# Minibinder mutations against adenylate kinase

Target, adenylate kinase: MSITIIAGVPGVGLSTLVRTARRQLTDEYQVINFGDVMLEQAAMDDQATNRAELGALERRETLRLQRRASEYVADAAREMAVLLTTHLAVRTDAGYLPGLPDDVLRELAPNQFVLVEAQLNTIQTRREQSNRAYGSTSDVTVEFEQDLNRTAGMQYASAVNVPIHLIENEGDVDEAATELINII

Starting binder: SKEEMFRQALKGIARKVDDELKKGNFDFFFFSKKKLKELFKEVLKEKGFDYEITDKDMKEILG

Backbone model:
Amino acid sequence: MSITIIAGVPGVGLSTLVRTARRQLTDEYQVINFGDVMLEQAAMDDQATNRAELGALERRETLRLQRRASEYVADAAREMAVLLTTHLAVRTDAGYLPGLPDDVLRELAPNQFVLVEAQLNTIQTRREQSNRAYGSTSDVTVEFEQDLNRTAGMQYASAVNVPIHLIENEGDVDEAATELINII
Amino acid sequence: SKEEMFRQALKGIARKVDDELKKGNFDFFFFSKKKLKELFKEVLKEKGFDYEITDKDMKEILG
Repeated sequence: MSITIIAGVPGVGLSTLVRTARRQLTDEYQVINFGDVMLEQAAMDDQATNRAELGALERRETLRLQRRASEYVADAAREMAVLLTTHLAVRTDAGYLPGLPDDVLRELAPNQFVLVEAQLNTIQTRREQSNRAYGSTSDVTVEFEQDLNRTAGMQYASAVNVPIHLIENEGDVDEAATELINII
Repeated sequence: SKEEMFRQALKGIARKVDDELKKGNFDFFFFSKKKLKELFKEVLKEKGFDYEITDKDMKEILG
């Protein structure tokens, strides 16, 4: 079964976009968030119980959780097509790490990538309206993180020789959802 | 301004990342805080800014 990786920085509207598109799809799809799988694995081992604690883990533990999460997603994809939401460049207390290290990328063996991007003011507005607590991040850092995510996505897609698509999620989520449905 | 200077530096860093990834150098993508500070220094100098970036600046930029 297929794995479509759908990625953008926090605040780009991934969850709402994918949920909106899924309601309109006639085929069966699983929506899995990679970070949620990692967090569940970390919580089972008493390593982290929230996203902030997950970001505080050592590099080696982050990689181990990424590997376990990729195994979970690959197993889930045996039964049903997966729409996998994630971040392709991950900010941690240790620095920036790849969201999909090479062995994780190989385990997932995705069929395609979809990058979801938005302008800075759109991202910041969505972060302010979210019931999630976001740390204060400068506009220039958000812009840099979106640039890193795009750069990483291009490299990952090239490494596994699959297409990568871009969706601008600026205003009307229904328009972005239509683009996503046409890609899936 | 200081913000625009940092924006230009971050754009330069992202370009260096893109260039290295196109060559297949995936290890360049690991940005320890020390490496990121070194890249900031390098790119600021390349762009002609006479500014010594500090650990405080790095904390303000990255959060």

All structures here are computed, so every effect on binding is a prediction rather than a measurement.

## Round 1: K11R

K11R leaves predicted affinity about the same, and the starting design remains the incumbent. On binder helix 1, K11 forms salt bridges with target E143 and D147. Arginine preserves the positive charge and the E143 bridge, which may be enough.

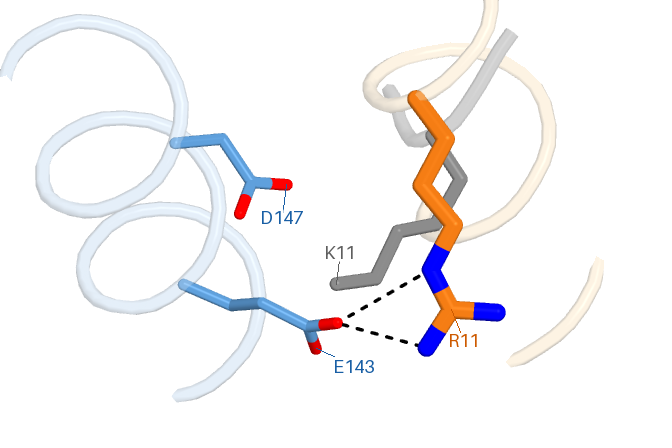
K11R near target E143 and D147, with the old side chain gray, the new one orange and target residues blue. Only one of the repeated predictions is pictured each time, with dashes for its possible hydrogen bonds; the text counts only contacts that most of the models share.

## Round 2: R7N+F30T

R7N+F30T is expected to hurt and is dropped. In the incumbent, R7 on helix 1 touches target V140 and pairs with E143, while loop residue F30 rests against target R59 and L97. Shorter polar side chains may sacrifice these contacts, but the variant cannot be placed reliably, and neither mutation is isolated.

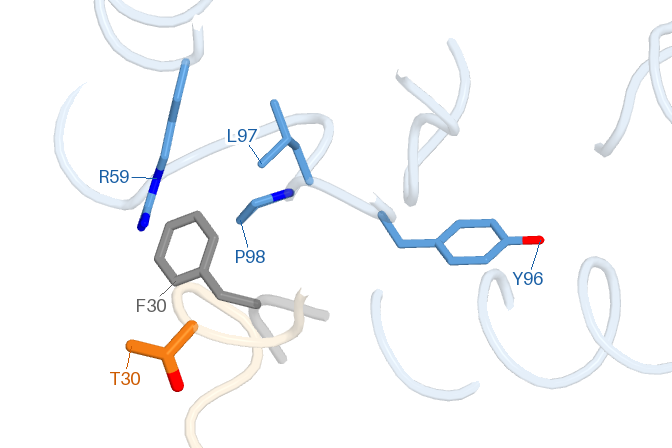
F30T beside target R59, Y96, L97 and P98.

## Round 3: R7L+L10Y+F31D

R7L+L10Y+F31D underperforms in silico. It removes R7's charge, enlarges L10 beside target V140 and F144, and puts an acid where binder F31 meets target Y96, F144 and L148. Burying aspartate is generally costly, though without a dependable model of the complex the cause stays open.

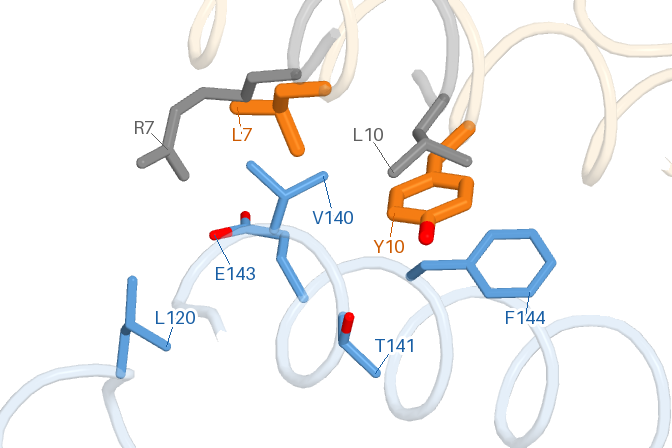
L10Y and R7L near target V140, E143 and F144.

## Round 4: F29L

F29L is computed to be favorable and becomes the incumbent. In the binder's loop, F29 contacts target A89, L97, P98, L148 and A152, whereas leucine keeps only A152. The contacts do not explain the gain, although a smaller hydrophobic side chain may let helix 1 settle differently: binder L10 now reaches target T141, and binder A14 reaches target D147.

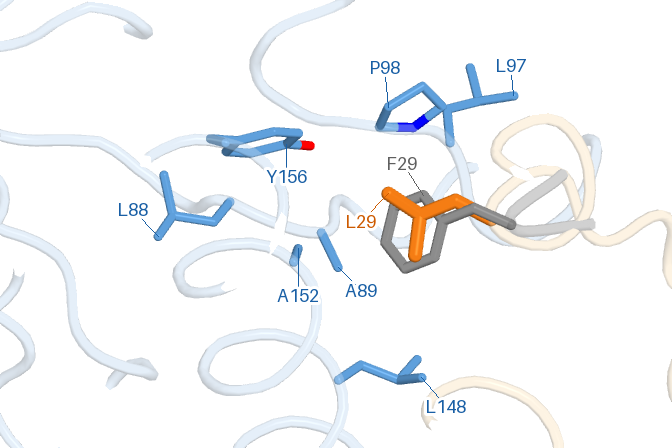
F29L among target A89, L97, P98, L148 and A152.

## Round 5: R7G

Predicted affinity is lower with R7G, so arginine stays. R7 lies against target V140, which glycine only grazes, and binder K11's renewed salt bridging does not make up the difference. Both the missing side chain and glycine's tendency to destabilize helices could contribute.

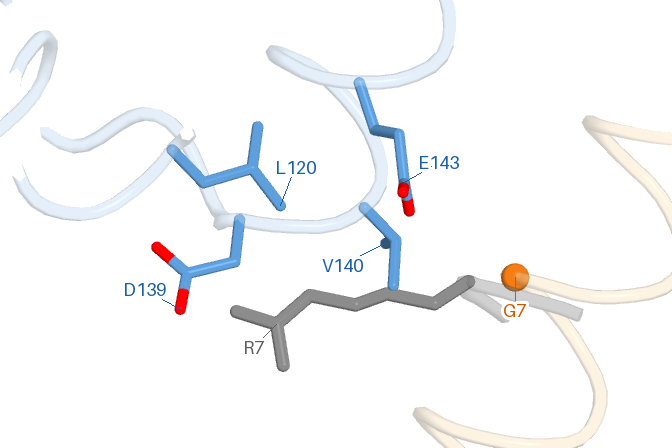
R7G near target D139, V140 and E143.

## Round 6: V17E+L62I

The V17E+L62I variant is expected to be a much weaker binder. In the incumbent, V17 on helix 1 touches target L148, and the backbone of L62 on helix 3 hydrogen-bonds to target R91. A charge beside hydrophobic L148 is a plausible liability, but the mutations come together and yield no trustworthy bound structure.

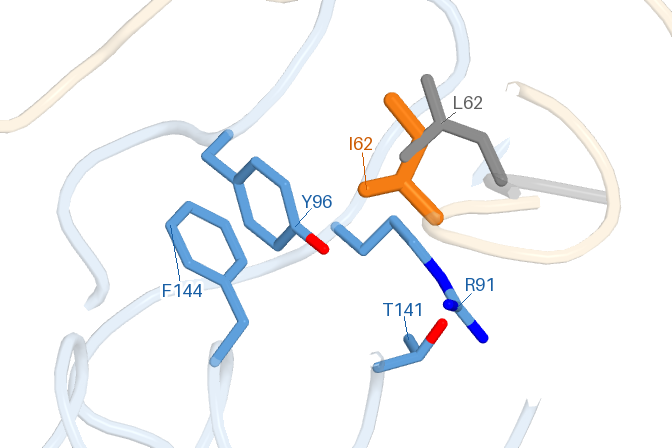
L62I near target R91, Y96, T141 and F144.

## Round 7: F26N

F26N outperforms the incumbent in silico and is carried forward. Binder loop residue F26 leans on target Q155; asparagine keeps that contact and adds a hydrogen bond, as suits a pair of amides. Binder F30 also regains target R59, so the benefit may not be purely local.

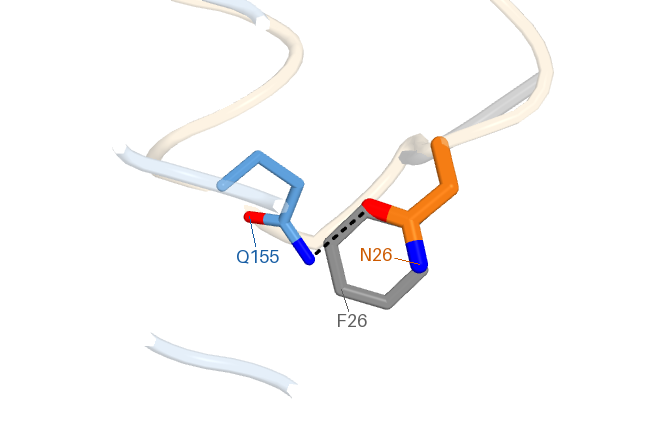
F26N beside target Q155.

## Round 8: F30Y

F30Y is computed to be unfavorable, leaving the incumbent in place. Tyrosine retains the ring's contacts with target R59 and L97 but loses P98, and binder N26 sits less snugly against target Q155. In this background, the added hydroxyl may disturb how the loop lies.

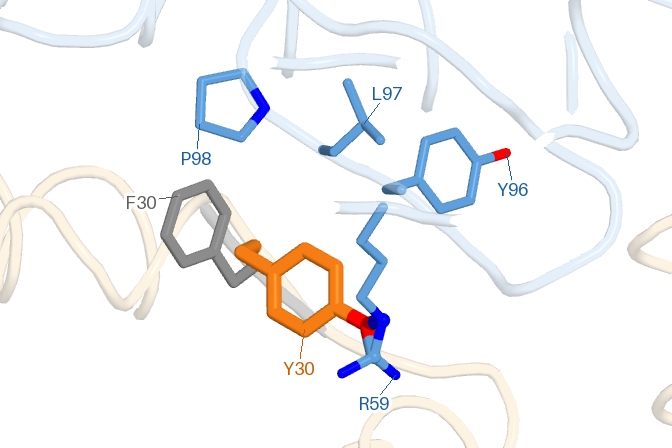
F30Y beside target R59, Y96, L97 and P98.

## Round 9: F31L

F31L is expected to help and joins the incumbent. This binder loop position keeps its backbone hydrogen bond to target strand residue Y96 and its contacts with Y96 and L148, giving up F144. Leucine may fit this hydrophobic spot more easily, but no new contact accounts for the improvement.

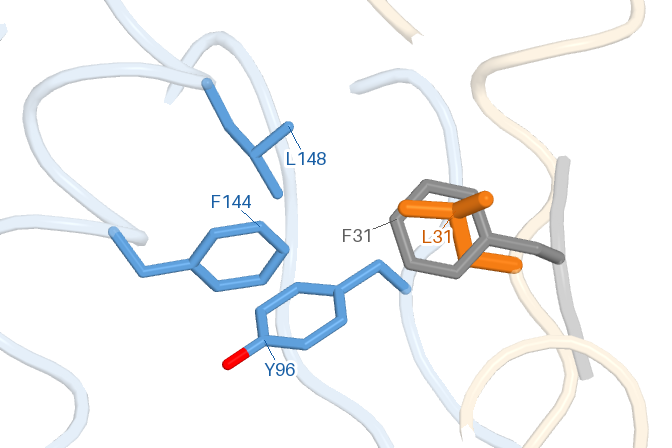
F31L among target Y96, F144 and L148.

## Round 10: A14I+L62F

Predicted affinity is higher with A14I+L62F, and both are kept. On binder helix 1, I14 retains alanine's contacts with target F144 and D147 and extends to L148. Binder F62 preserves the backbone hydrogen bond to target R91 and adds contacts with the rings of Y96 and F144. Fuller coverage of this hydrophobic patch is a likely reason, though neither mutation can be credited alone.

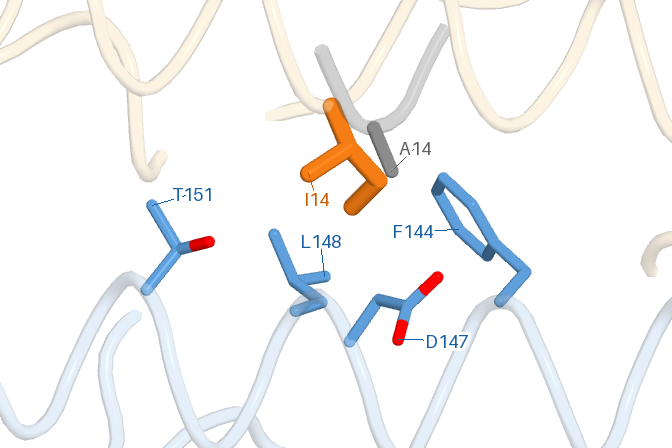
A14I near target F144, D147, L148 and T151.

## Round 11: R7M+L10I+L31I

R7M+L10I+L31I is computed to be about neutral and is not adopted. Binder M7 loses the salt bridge to target E143 but still lies along V140 and E143, adding D139. Both isoleucines preserve the contacts of the leucines they replace. The bridge may be dispensable, or offset by other changes in this set.

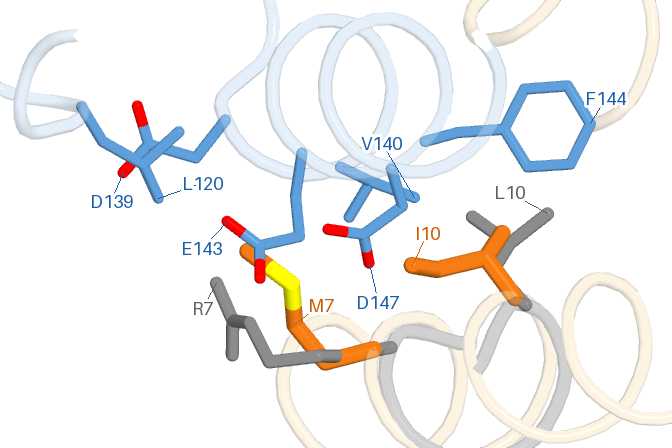
R7M and L10I near target D139, V140, E143 and F144.

## Round 12: I61L

I61L roughly matches the incumbent in silico, so isoleucine stays. Either residue on binder helix 3 hydrogen-bonds to target T141 through its backbone, an interaction that need not depend on side-chain branching.

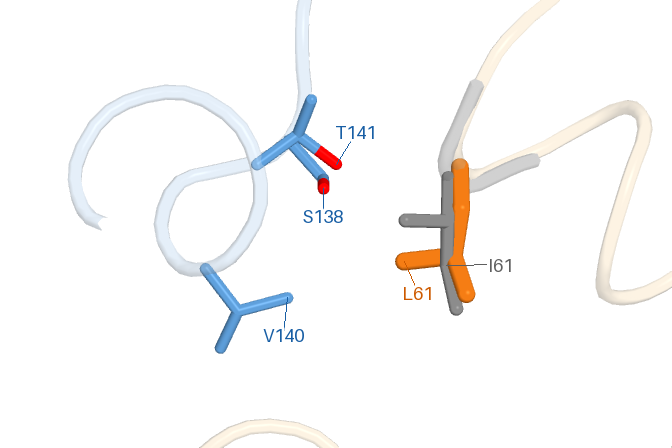
I61L near target S138, V140 and T141.

## Round 13: L21R+L29K+L36E

L21R+L29K+L36E is expected to hurt severely. In the incumbent, L21 meets target Q155, L29 nestles against target P98, A152 and Y156, and L36 on helix 2 touches target Y96. None of the charged replacements holds a stable contact, and the binder shifts on the target. Charges probably suit these largely nonpolar contacts poorly, although their individual costs are unknown.

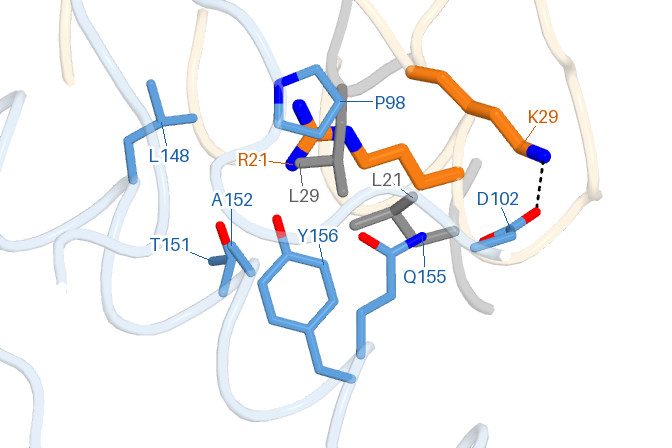
L29K and L21R near target P98, A152, Q155 and Y156.

## Round 14: N26F

Predicted affinity is essentially unchanged by N26F, and the incumbent stands. The binder trades its hydrogen bond to target Q155 for ring contacts with Q155 and A159. Asparagine's advantage in round 7 therefore seems to depend on the surrounding sequence.

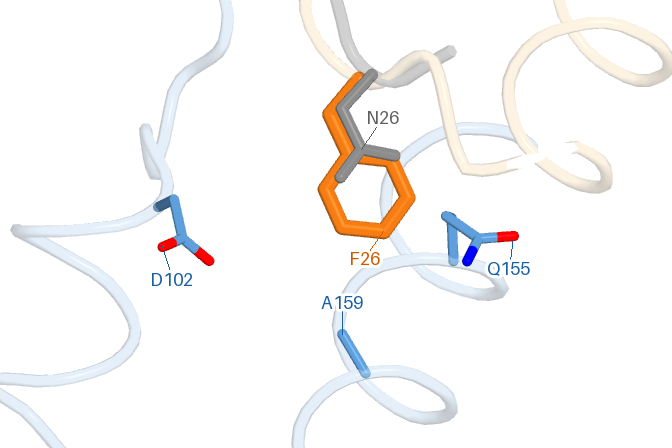
N26F near target D102, Q155 and A159.

## Round 15: R7Y+I13M+L31Q

R7Y+I13M+L31Q underperforms by a wide margin in silico. Binder Y7 still covers target V140 and E143, without the salt bridge, and M13 keeps target F144. Binder Q31, however, loses the backbone hydrogen bond to target Y96 and the L148 contact, while binder K33 loses its bond to target D93. This points to polar glutamine loosening the loop, though the mutation is not tested alone.

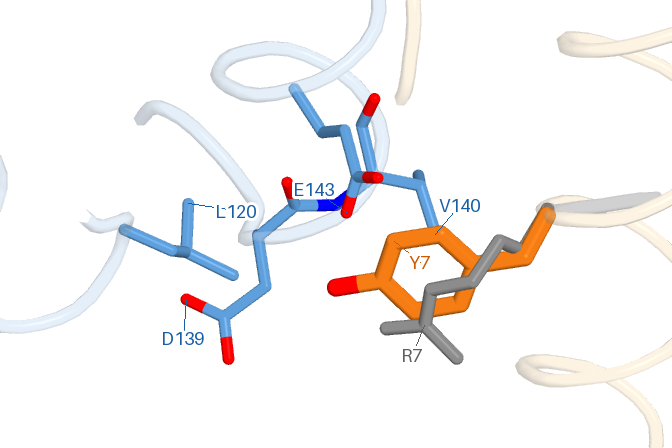
R7Y near target D139, V140 and E143.

## Round 16: I61V

I61V is expected neither to help nor to hurt, and is not kept. The smaller valine maintains the binder's backbone hydrogen bond to target T141, again suggesting tolerance for different aliphatic side chains.

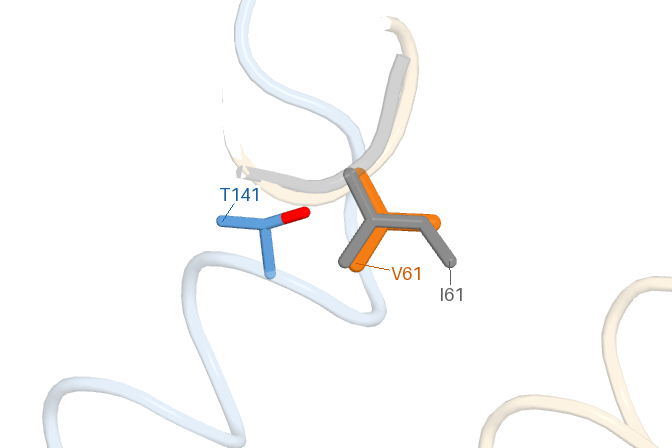
I61V beside target T141.

## Round 17: L31M

L31M performs about like the incumbent in silico, so leucine remains. Methionine preserves the backbone bond to target Y96 and the contact with L148. It resembles glutamine in length but is nonpolar, which supports a need for hydrophobicity here.

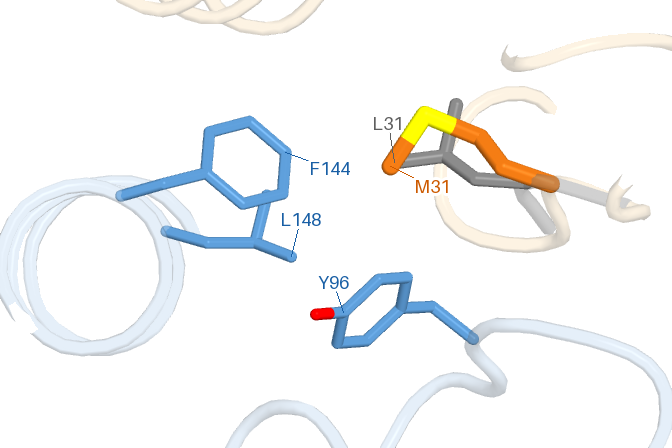
L31M among target Y96, F144 and L148.

## Round 18: N26F+F30Y+I61L

The N26F+F30Y+I61L variant is expected to be a stronger binder and becomes the incumbent. Binder F26 rests on target Q155 in place of the hydrogen bond, and L61 keeps the backbone bond to target T141. Binder Y30 touches target R59, L97 and, unlike in round 8, P98. Elsewhere, binder E3 gains target V140 and binder L21 gains target T151.

Singly, N26F and I61L are about neutral, and F30Y is unfavorable in an earlier background. The gain could reflect the combination, or a loop that now accommodates tyrosine better.

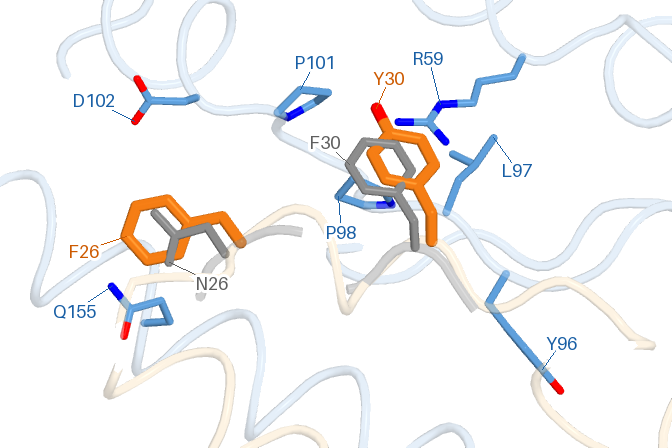
F30Y and N26F near target R59, L97, P98 and Q155.

## Final design

The round 18 design is the best overall, with far higher predicted affinity than the start. It carries A14I+F29L+F30Y+F31L+I61L+L62F, with position 26 back at phenylalanine.

Final binder: SKEEMFRQALKGIIRKVDDELKKGNFDFLYLSKKKLKELFKEVLKEKGFDYEITDKDMKELFG

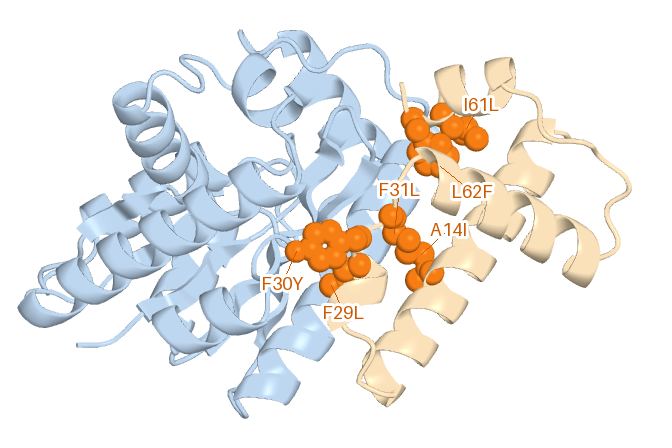
The final complex, with the target pale blue, the binder pale orange and side chains that differ from the start as orange spheres.

## What this target wants from a binder

The predictions favor hydrophobic coverage of target V140, F144 and L148 and nearby Y96. Binder L10, I13, I14 and V17 supply it from helix 1, joined by L31, L36 and F62. Larger hydrophobic residues at 14 and 62 are favored as a pair.

In the binder's loop, leucine is preferred to phenylalanine at 29 and 31. Position 31 also accepts methionine or, in combination, isoleucine, both of which keep the backbone bond to target Y96. An aromatic ring at 30 suits target R59, L97 and P98, while the choice of ring, like that between asparagine and phenylalanine at 26, depends on context.

Binder R7 and K11 complement target E143 and D147, though individual salt bridges appear negotiable. Binder position 61 bonds through its backbone and tolerates isoleucine, leucine or valine.

The predictions disfavor glycine at 7, and shorter polar residues at 7 and 30 together. They also argue against charges at 17, 21, 29 and 36 and polar residues at 31, although that evidence comes entirely from combined mutations.